# Mutating a minibinder against a HigA2-like helix-turn-helix protein

The target was a HigA2-like helix-turn-helix domain-containing protein from unclassified Caudoviricetes, possibly a single domain of it.

Target sequence: MTLSFKYAFEAITNDVEEQNSLIFRAELLLKLRDAVKNATPEQIENIGSERYKWMKKGKISDLYAIDLIEAAGHLGFRVLPVLEEIEILE

Starting design: PSEKELEKAKIAEEIEKDILEILNLIKDQISEEELERHYIEAAYIPDLTQRKGAPAGVILLKAVFKDHNSPEVLKVKNRIIKHIYRLAQ

Co-folded model of the target and the binder:
Amino acid sequence: MTLSFKYAFEAITNDVEEQNSLIFRAELLLKLRDAVKNATPEQIENIGSERYKWMKKGKISDLYAIDLIEAAGHLGFRVLPVLEEIEILE
Amino acid sequence: PSEKELEKAKIAEEIEKDILEILNLIKDQISEEELERHYIEAAYIPDLTQRKGAPAGVILLKAVFKDHNSPEVLKVKNRIIKHIYRLAQ
């Protein structure tokens, strides 16, 4: 089964701006998981120990979108946007 | 940090420990990617609880693990719910 962060985060808020922020941060963090696990000491230093710790612990509450975009760069990735139409359910 | 802040940090750590216990109980039933997805979702519970209250934290817990309701998992979920209410105080 293909699950996404939409189900959980849509359950806790009706604020679309909050939903989009949580989903974006969680999805980006998930996509970076292997790179975070395999990060070199130099990459960890560039990310910063506090940011790196929060990424390893999955703590999006302490990570802004810019934190994850910057960390992705240090891990060797460019972050490019994709727009997805929000599904409206009755 | 105040004594209240230290106590809340301790309760949040108890919630994280219990979430890891659920993940260990279900690790053979879902993919590693889905385990990590659940971990990221559940790691938000303490912050959500403190900002929006215990009912919100419980909603997130139930949403994350909605398909996992074995007796062993339910026991841990109930323990987490108690910690969520402690954290919101």

The 89-residue binder met the target mainly through helix 2. There, I40, Y44 and L48 lay against a largely hydrophobic surface that included the target's I12, L22, A26, L29 and L30. Binder R37 formed a salt bridge with target E27, and binder R51 and K52 with target E18. From helix 3, I59, L60 and A63 covered the target's Y7, A8, A11 and I12.

All structures here were computed, and every effect on binding is a prediction drawn from them, not a measurement. Each mutation was made on the best design so far, called the template, and compared with it.

## Trial 1: E34Q

Binder E34, in helix 2, only grazed the target's M1 and L3. With glutamine there, the design performed on a par with the template in silico and was not kept. Q34 brushed target T2 and L3, while binder E33 lost contact with target R33. The charge at this peripheral position probably mattered little.

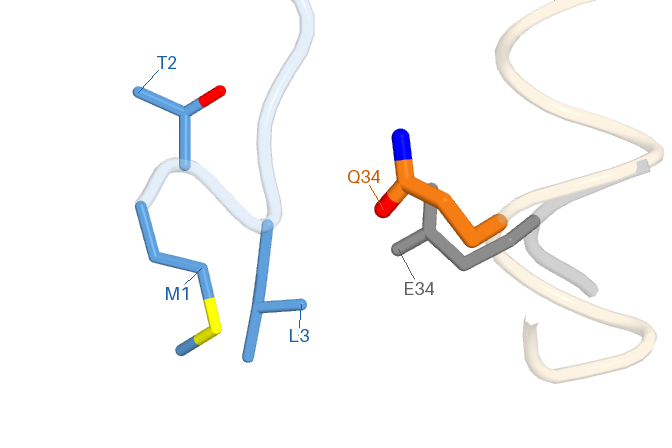
E34Q near target M1, T2 and L3, with the old side chain gray, the new one orange and target residues blue. Here and below, any dashes link polar atoms that lie close in one sampled model; the discussion ignores those that don't recur across predictions.

## Trial 2: R37L

R37, in binder helix 2, bridged to target E27, hydrogen-bonded to the backbone of target L3 and lay against the target's L3, S4, F5 and L30. The leucine variant was expected to be a much weaker binder. L37 reached only target L30, the binder shifted, and other contacts with target F5 and Y7 disappeared. Arginine's reach and polar tip likely helped fix the pose.

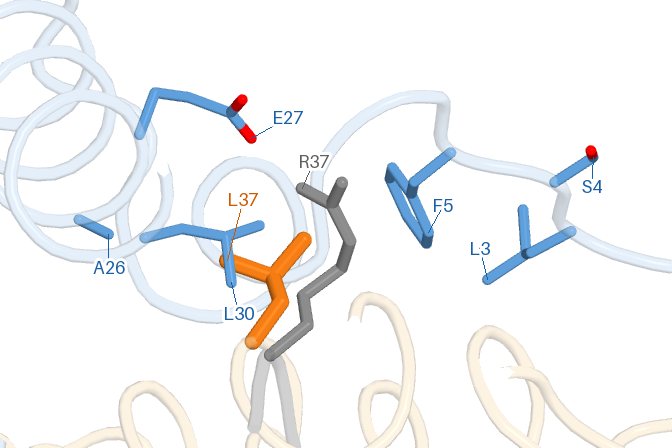
R37L with target L3, S4, F5, E27 and L30.

## Trial 3: A63V

Valine replaced A63, which rested against target Y7 from binder helix 3. This design underperformed heavily in silico. It could not be placed reliably on the target, so its contacts were unknown. A rigid, branched side chain may have been hard to fit where the helix approached the target closely.

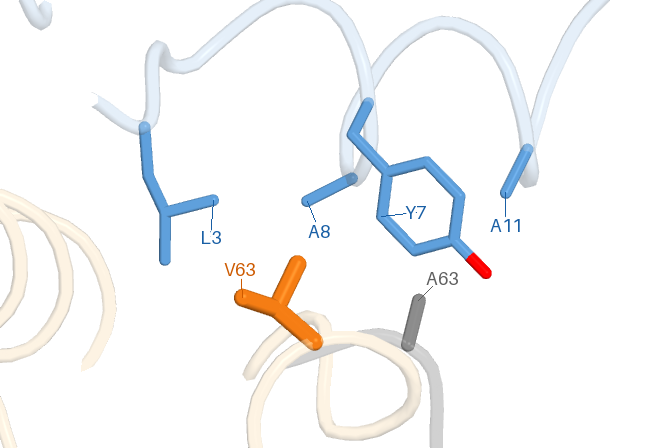
A63V laid onto the template's pose, beside target Y7, A8 and A11.

## Trial 4: E41K

This mutation reversed the charge of E41, a helix 2 residue touching target F5 and A8. A far weaker binder was predicted. K41 kept both neighbours, and binder R37 lost contact with target S4. Those small changes did not explain the drop, though a positive charge one turn from binder R37 may have been unfavorable.

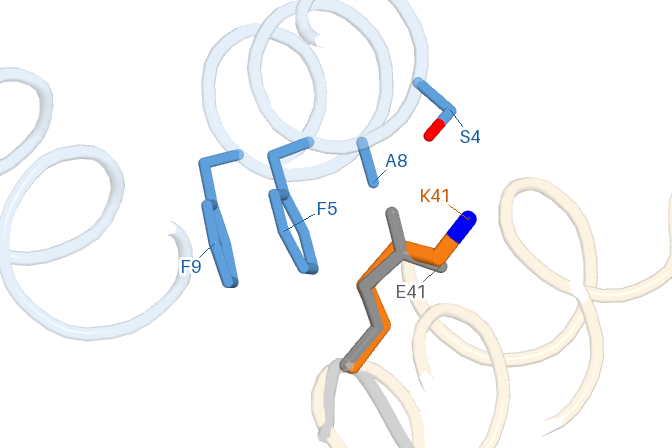
E41K among target S4, F5, A8 and F9.

## Trial 5: I40T

Binder I40 sat in the middle of helix 2, against the target's F5, A26, L29 and L30. Threonine made the design underperform by a wide margin in silico, and no trustworthy bound arrangement emerged. Being smaller and more polar, it probably filled this hydrophobic patch poorly.

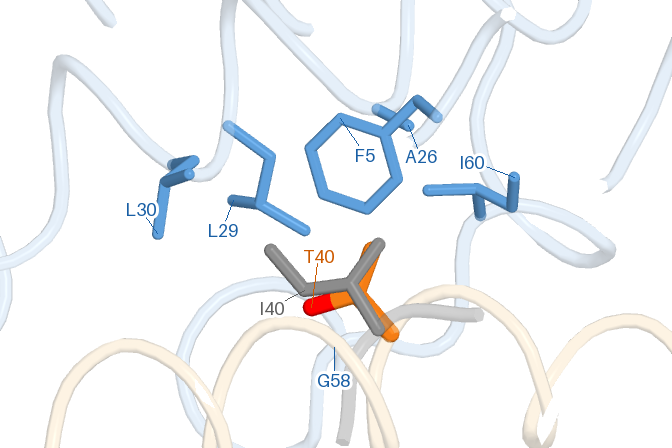
I40T with target F5, A26, L29 and L30.

## Trial 6: E33Q

Binder E33, in helix 2, leaned on target L30 and R33. Its glutamine replacement was expected to bind about as well, so the template stood. Q33 retained L30 but left R33, which formed a salt bridge with binder E36. Other contacts shuffled, including those of binder R37 and E41, and the gains and losses may have balanced.

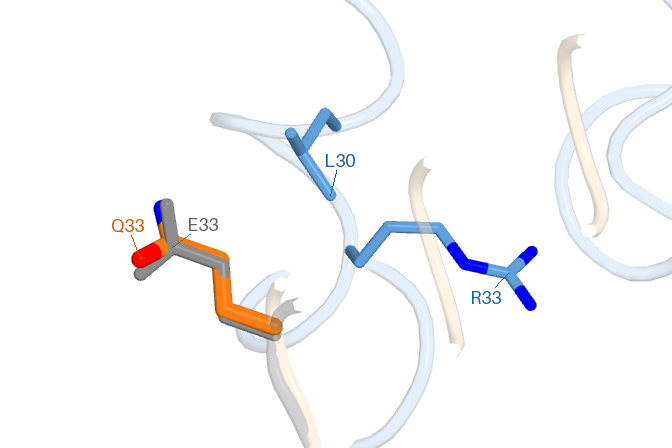
E33Q beside target L30 and R33.

## Trial 7: D47Y

D47, further along binder helix 2, touched S61 in a target loop. The tyrosine variant outperformed the template in silico and took its place.

Y47 still touched S61. Elsewhere, binder E41 and Y44 gained contact with target F9, and E41 came near the like-charged target E27. Binder R37 moved off target S4 and F5, and binder I40 also left F5. The ring may have covered the loop better than a small charged group, although the altered seating could also have contributed.

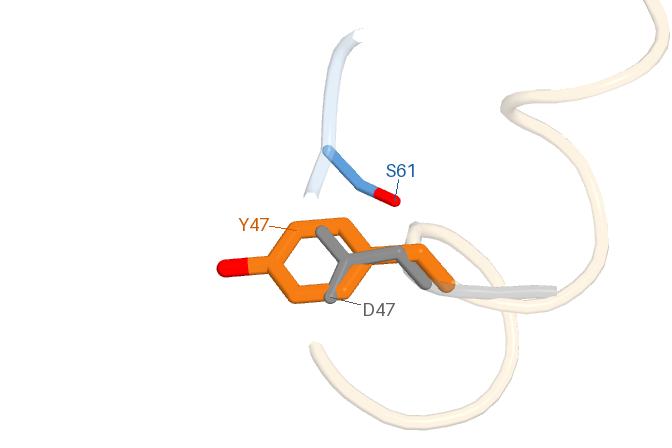
D47Y next to target S61.

## Trial 8: I40D

In the new template, binder I40 contacted target A26, L29 and L30. Aspartate at this position was expected to give a much weaker binder. D40 traded those contacts for a salt bridge with target R33, which binder E33 no longer touched. As with threonine, the likely cost was lost hydrophobic contact, which an ion pair apparently could not repay.

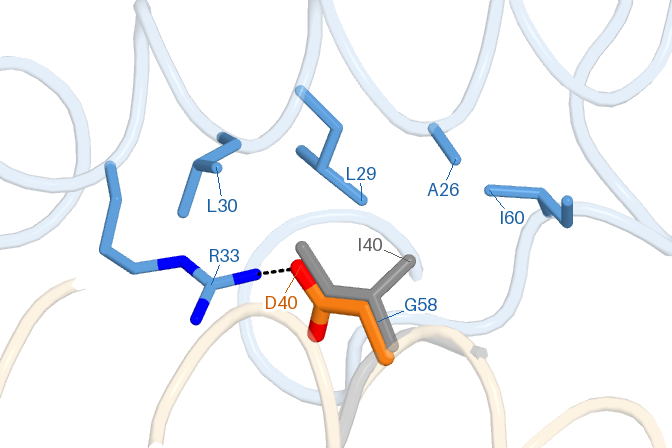
I40D with target A26, L29, L30 and R33.

## Trial 9: E33I

Isoleucine was tried at binder E33, which still lay against target L30 and R33. In silico the variant was level with the template, and it was set aside. I33 kept the same partners. Together with the glutamine result, this suggested that the position needed no charge and gained nothing from hydrophobicity.

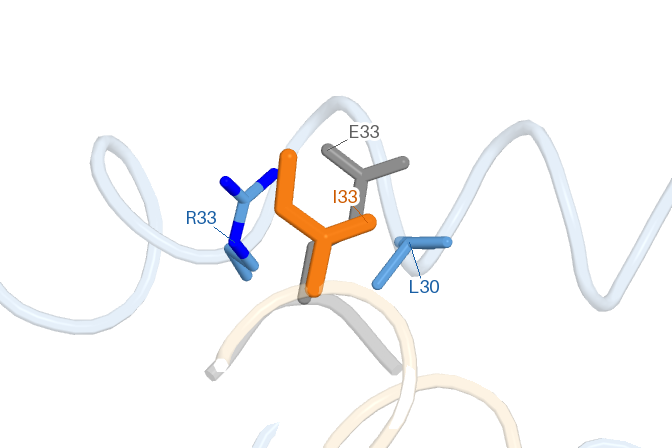
E33I alongside target L30 and R33.

## Trial 10: Y47W

Binder Y47, resting on target S61, was enlarged to tryptophan. Predicted binding was essentially unchanged, and tyrosine stayed. W47 also touched only S61, so either aromatic ring seemed to suffice, with the extra bulk finding no further partner.

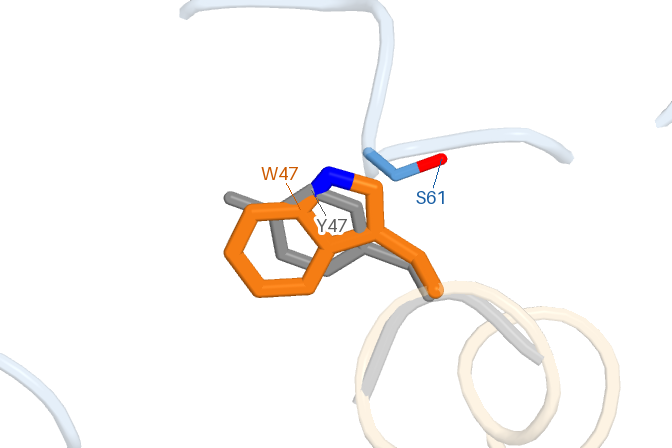
Y47W against target S61.

## Trial 11: Y39F

Y39, in binder helix 2, hydrogen-bonded to the backbone of target K57. Phenylalanine, which lacks the hydroxyl, matched the template in silico without displacing it. F39 lay against K57 instead of bonding to it, and that contact may have offset the lost hydrogen bond.

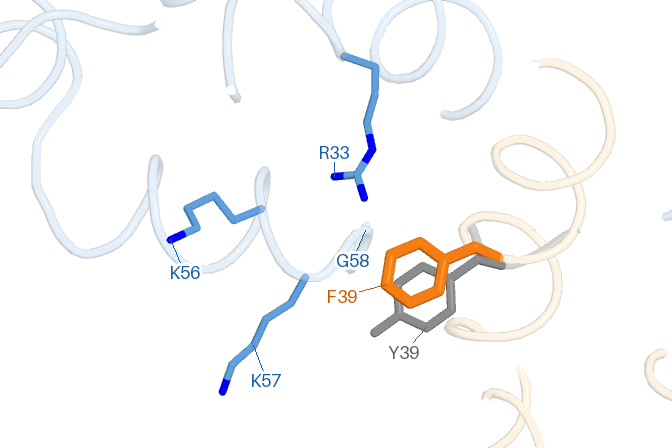
Y39F near target K56, K57 and G58.

## Trial 12: Y44V

From helix 2, binder Y44 spanned the target's F9, I12, L22, I60 and S61. Shortening it to valine produced a design expected to bind far more weakly. V44 reached only target F9 and I60. New contacts appeared, including salt bridges from binder E16 to target K59 and binder E36 to target R33, but they apparently could not replace the ring's broad coverage.

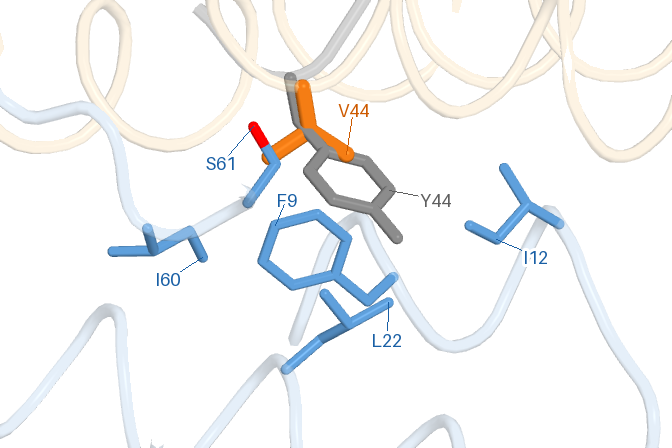
Y44V among target F9, I12, L22, I60 and S61.

## Trial 13: E41Q

Binder E41, now touching target A8 and F9 and close to target E27, was changed to glutamine. The variant neither outperformed nor underperformed in silico and was not adopted. Q41 hydrogen-bonded to the backbone of A8 and kept F9, while binder V64 gained contact with A8. Negative charge thus seemed dispensable here, although lysine had fared badly on the earlier template.

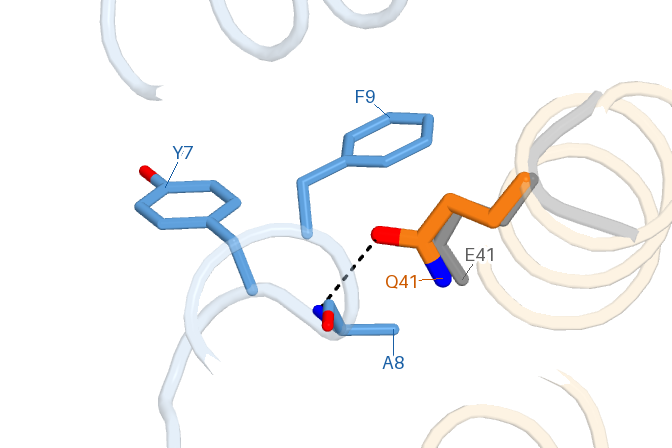
E41Q with target Y7, A8 and F9.

## Trial 14: A63R

Binder A63, which sat against target A8 in this template, became arginine. The result was expected to be a weaker binder. R63 hydrogen-bonded to the backbone of target F5 and touched the target's F5, A8 and A11, so the contacts alone did not explain the decline. Alanine may simply have fitted best, with flexible arginine easier to accommodate than branched valine.

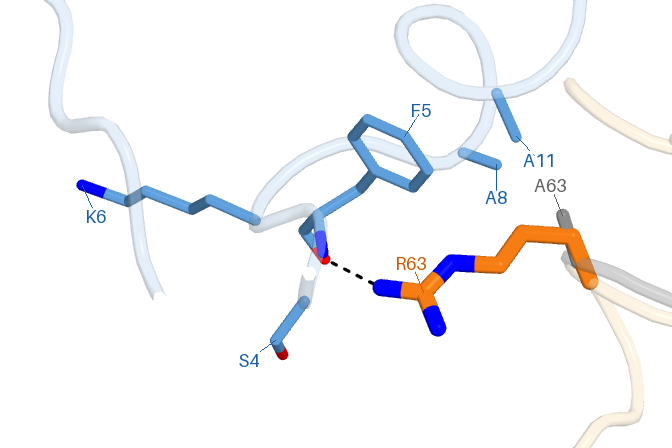
A63R beside target F5, A8 and A11.

## Trial 15: Y39D

Aspartate replaced binder Y39, the hydrogen-bond partner of the target's K57 backbone. The design underperformed severely in silico, and its position on the target was uncertain. Short and negatively charged, aspartate could probably neither cover K57 as the aromatic rings had nor donate a hydrogen bond to a backbone carbonyl.

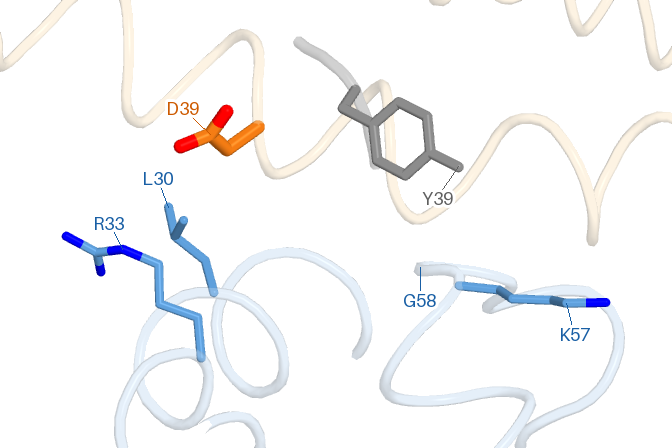
Y39D laid onto the template's pose, near target R33, K57 and G58.

## Trial 16: L60R

L60, in binder helix 3, nestled against target A8, F9 and I12. With arginine there, a much weaker binder was expected. The model gave no dependable complex, plausibly because a charged group was being forced into a nonpolar patch.

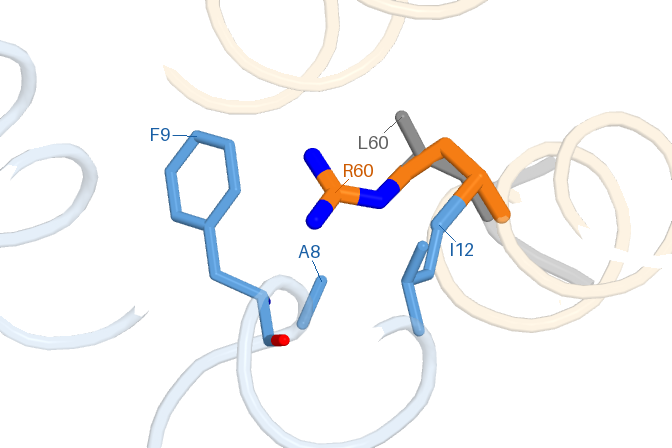
L60R with target A8, F9 and I12.

## Trial 17: L60M

Methionine was next tried at binder L60, against the same target A8, F9 and I12. It performed comparably in silico, and leucine was retained. M60 preserved these contacts, and binder E41 was no longer close to target E27. The site appeared to accept another nonpolar side chain of similar size.

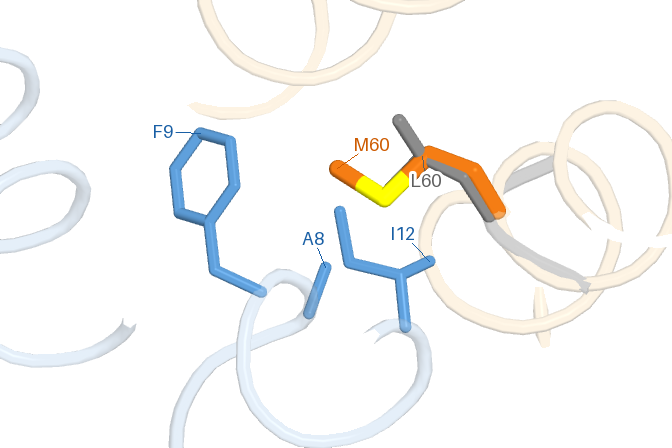
L60M against target A8, F9 and I12.

## Trial 18: Y39R

Binder Y39, still bonded to the backbone of target K57, was mutated to arginine. This design was expected to be a stronger binder and became the template.

R39 hydrogen-bonded to the backbone of both target K56 and K57. Binder E16 gained a salt bridge with target K59, and binder E32 closed in on target R33 to form another. Arginine's long, hydrogen-donating side chain probably suited the carbonyls at the end of this target helix, despite the positive lysine side chains nearby.

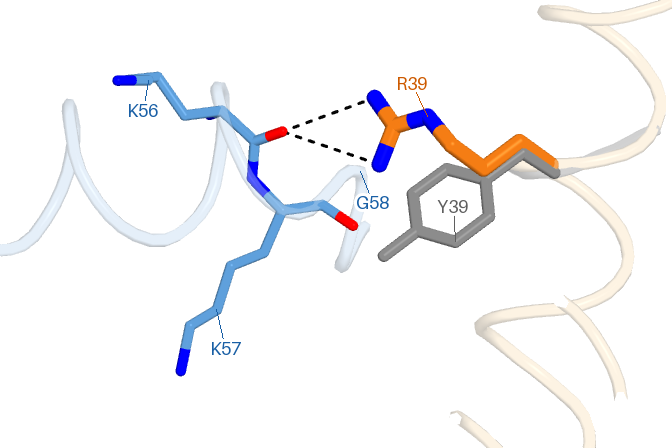
Y39R with target K56, K57 and G58.

## Trial 19: V64Y

V64, in binder helix 3, made only glancing contact with target A8. The tyrosine variant underperformed sharply in silico, leaving the template unchanged. Y64 pressed against A8, but binder E41 lost that contact, and binder E33 replaced E32 in the salt bridge with target R33. The bulky ring may have crowded the interface.

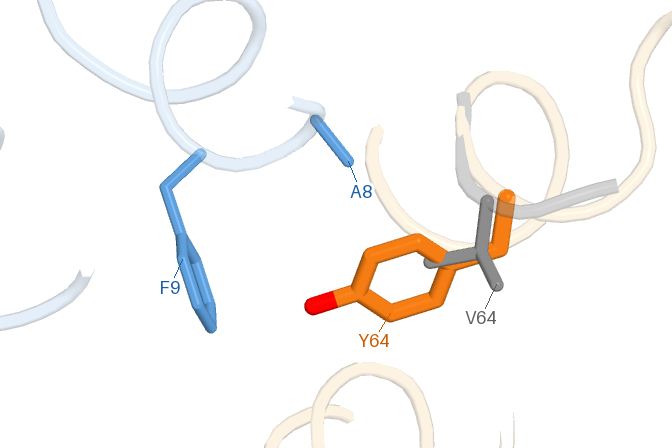
V64Y beside target A8 and F9.

## The final design

The best design carried D47Y and Y39R. It far outperformed the starting design in silico, and its interface was predicted with confidence.

Final sequence: PSEKELEKAKIAEEIEKDILEILNLIKDQISEEELERHRIEAAYIPYLTQRKGAPAGVILLKAVFKDHNSPEVLKVKNRIIKHIYRLAQ

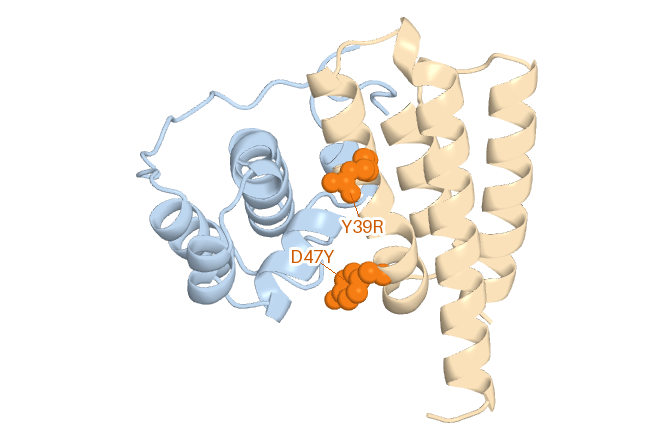
The final complex, with the target pale blue, the binder pale orange and the side chains that differ from the start as orange spheres.

## What this target wants from a binder

The predictions favored a hydrophobic centre built from binder positions 40, 44 and 60. Isoleucine at 40 suited target A26, L29 and L30, and the large ring at 44 covered target F9, I12, L22 and I60. Leucine or methionine at 60 fitted target A8, F9 and I12. Polar residues at 40, valine at 44 and arginine at 60 were all strongly disfavored.

Around that centre, the models favored arginine at binder position 37, pairing with target E27, and at 39, bonding to the backbone of target K56 and K57. They also preferred an aromatic residue at 47, over target S61. Binder positions 33 and 34 tolerated the changes tried, and 41 accepted glutamate or glutamine.

The predictions argued against leucine at binder position 37, aspartate at 39, lysine at 41 and added bulk at 63 or 64, where helix 3 passed close to target A8. Extra salt bridges did not rescue designs that had given up central hydrophobic contacts.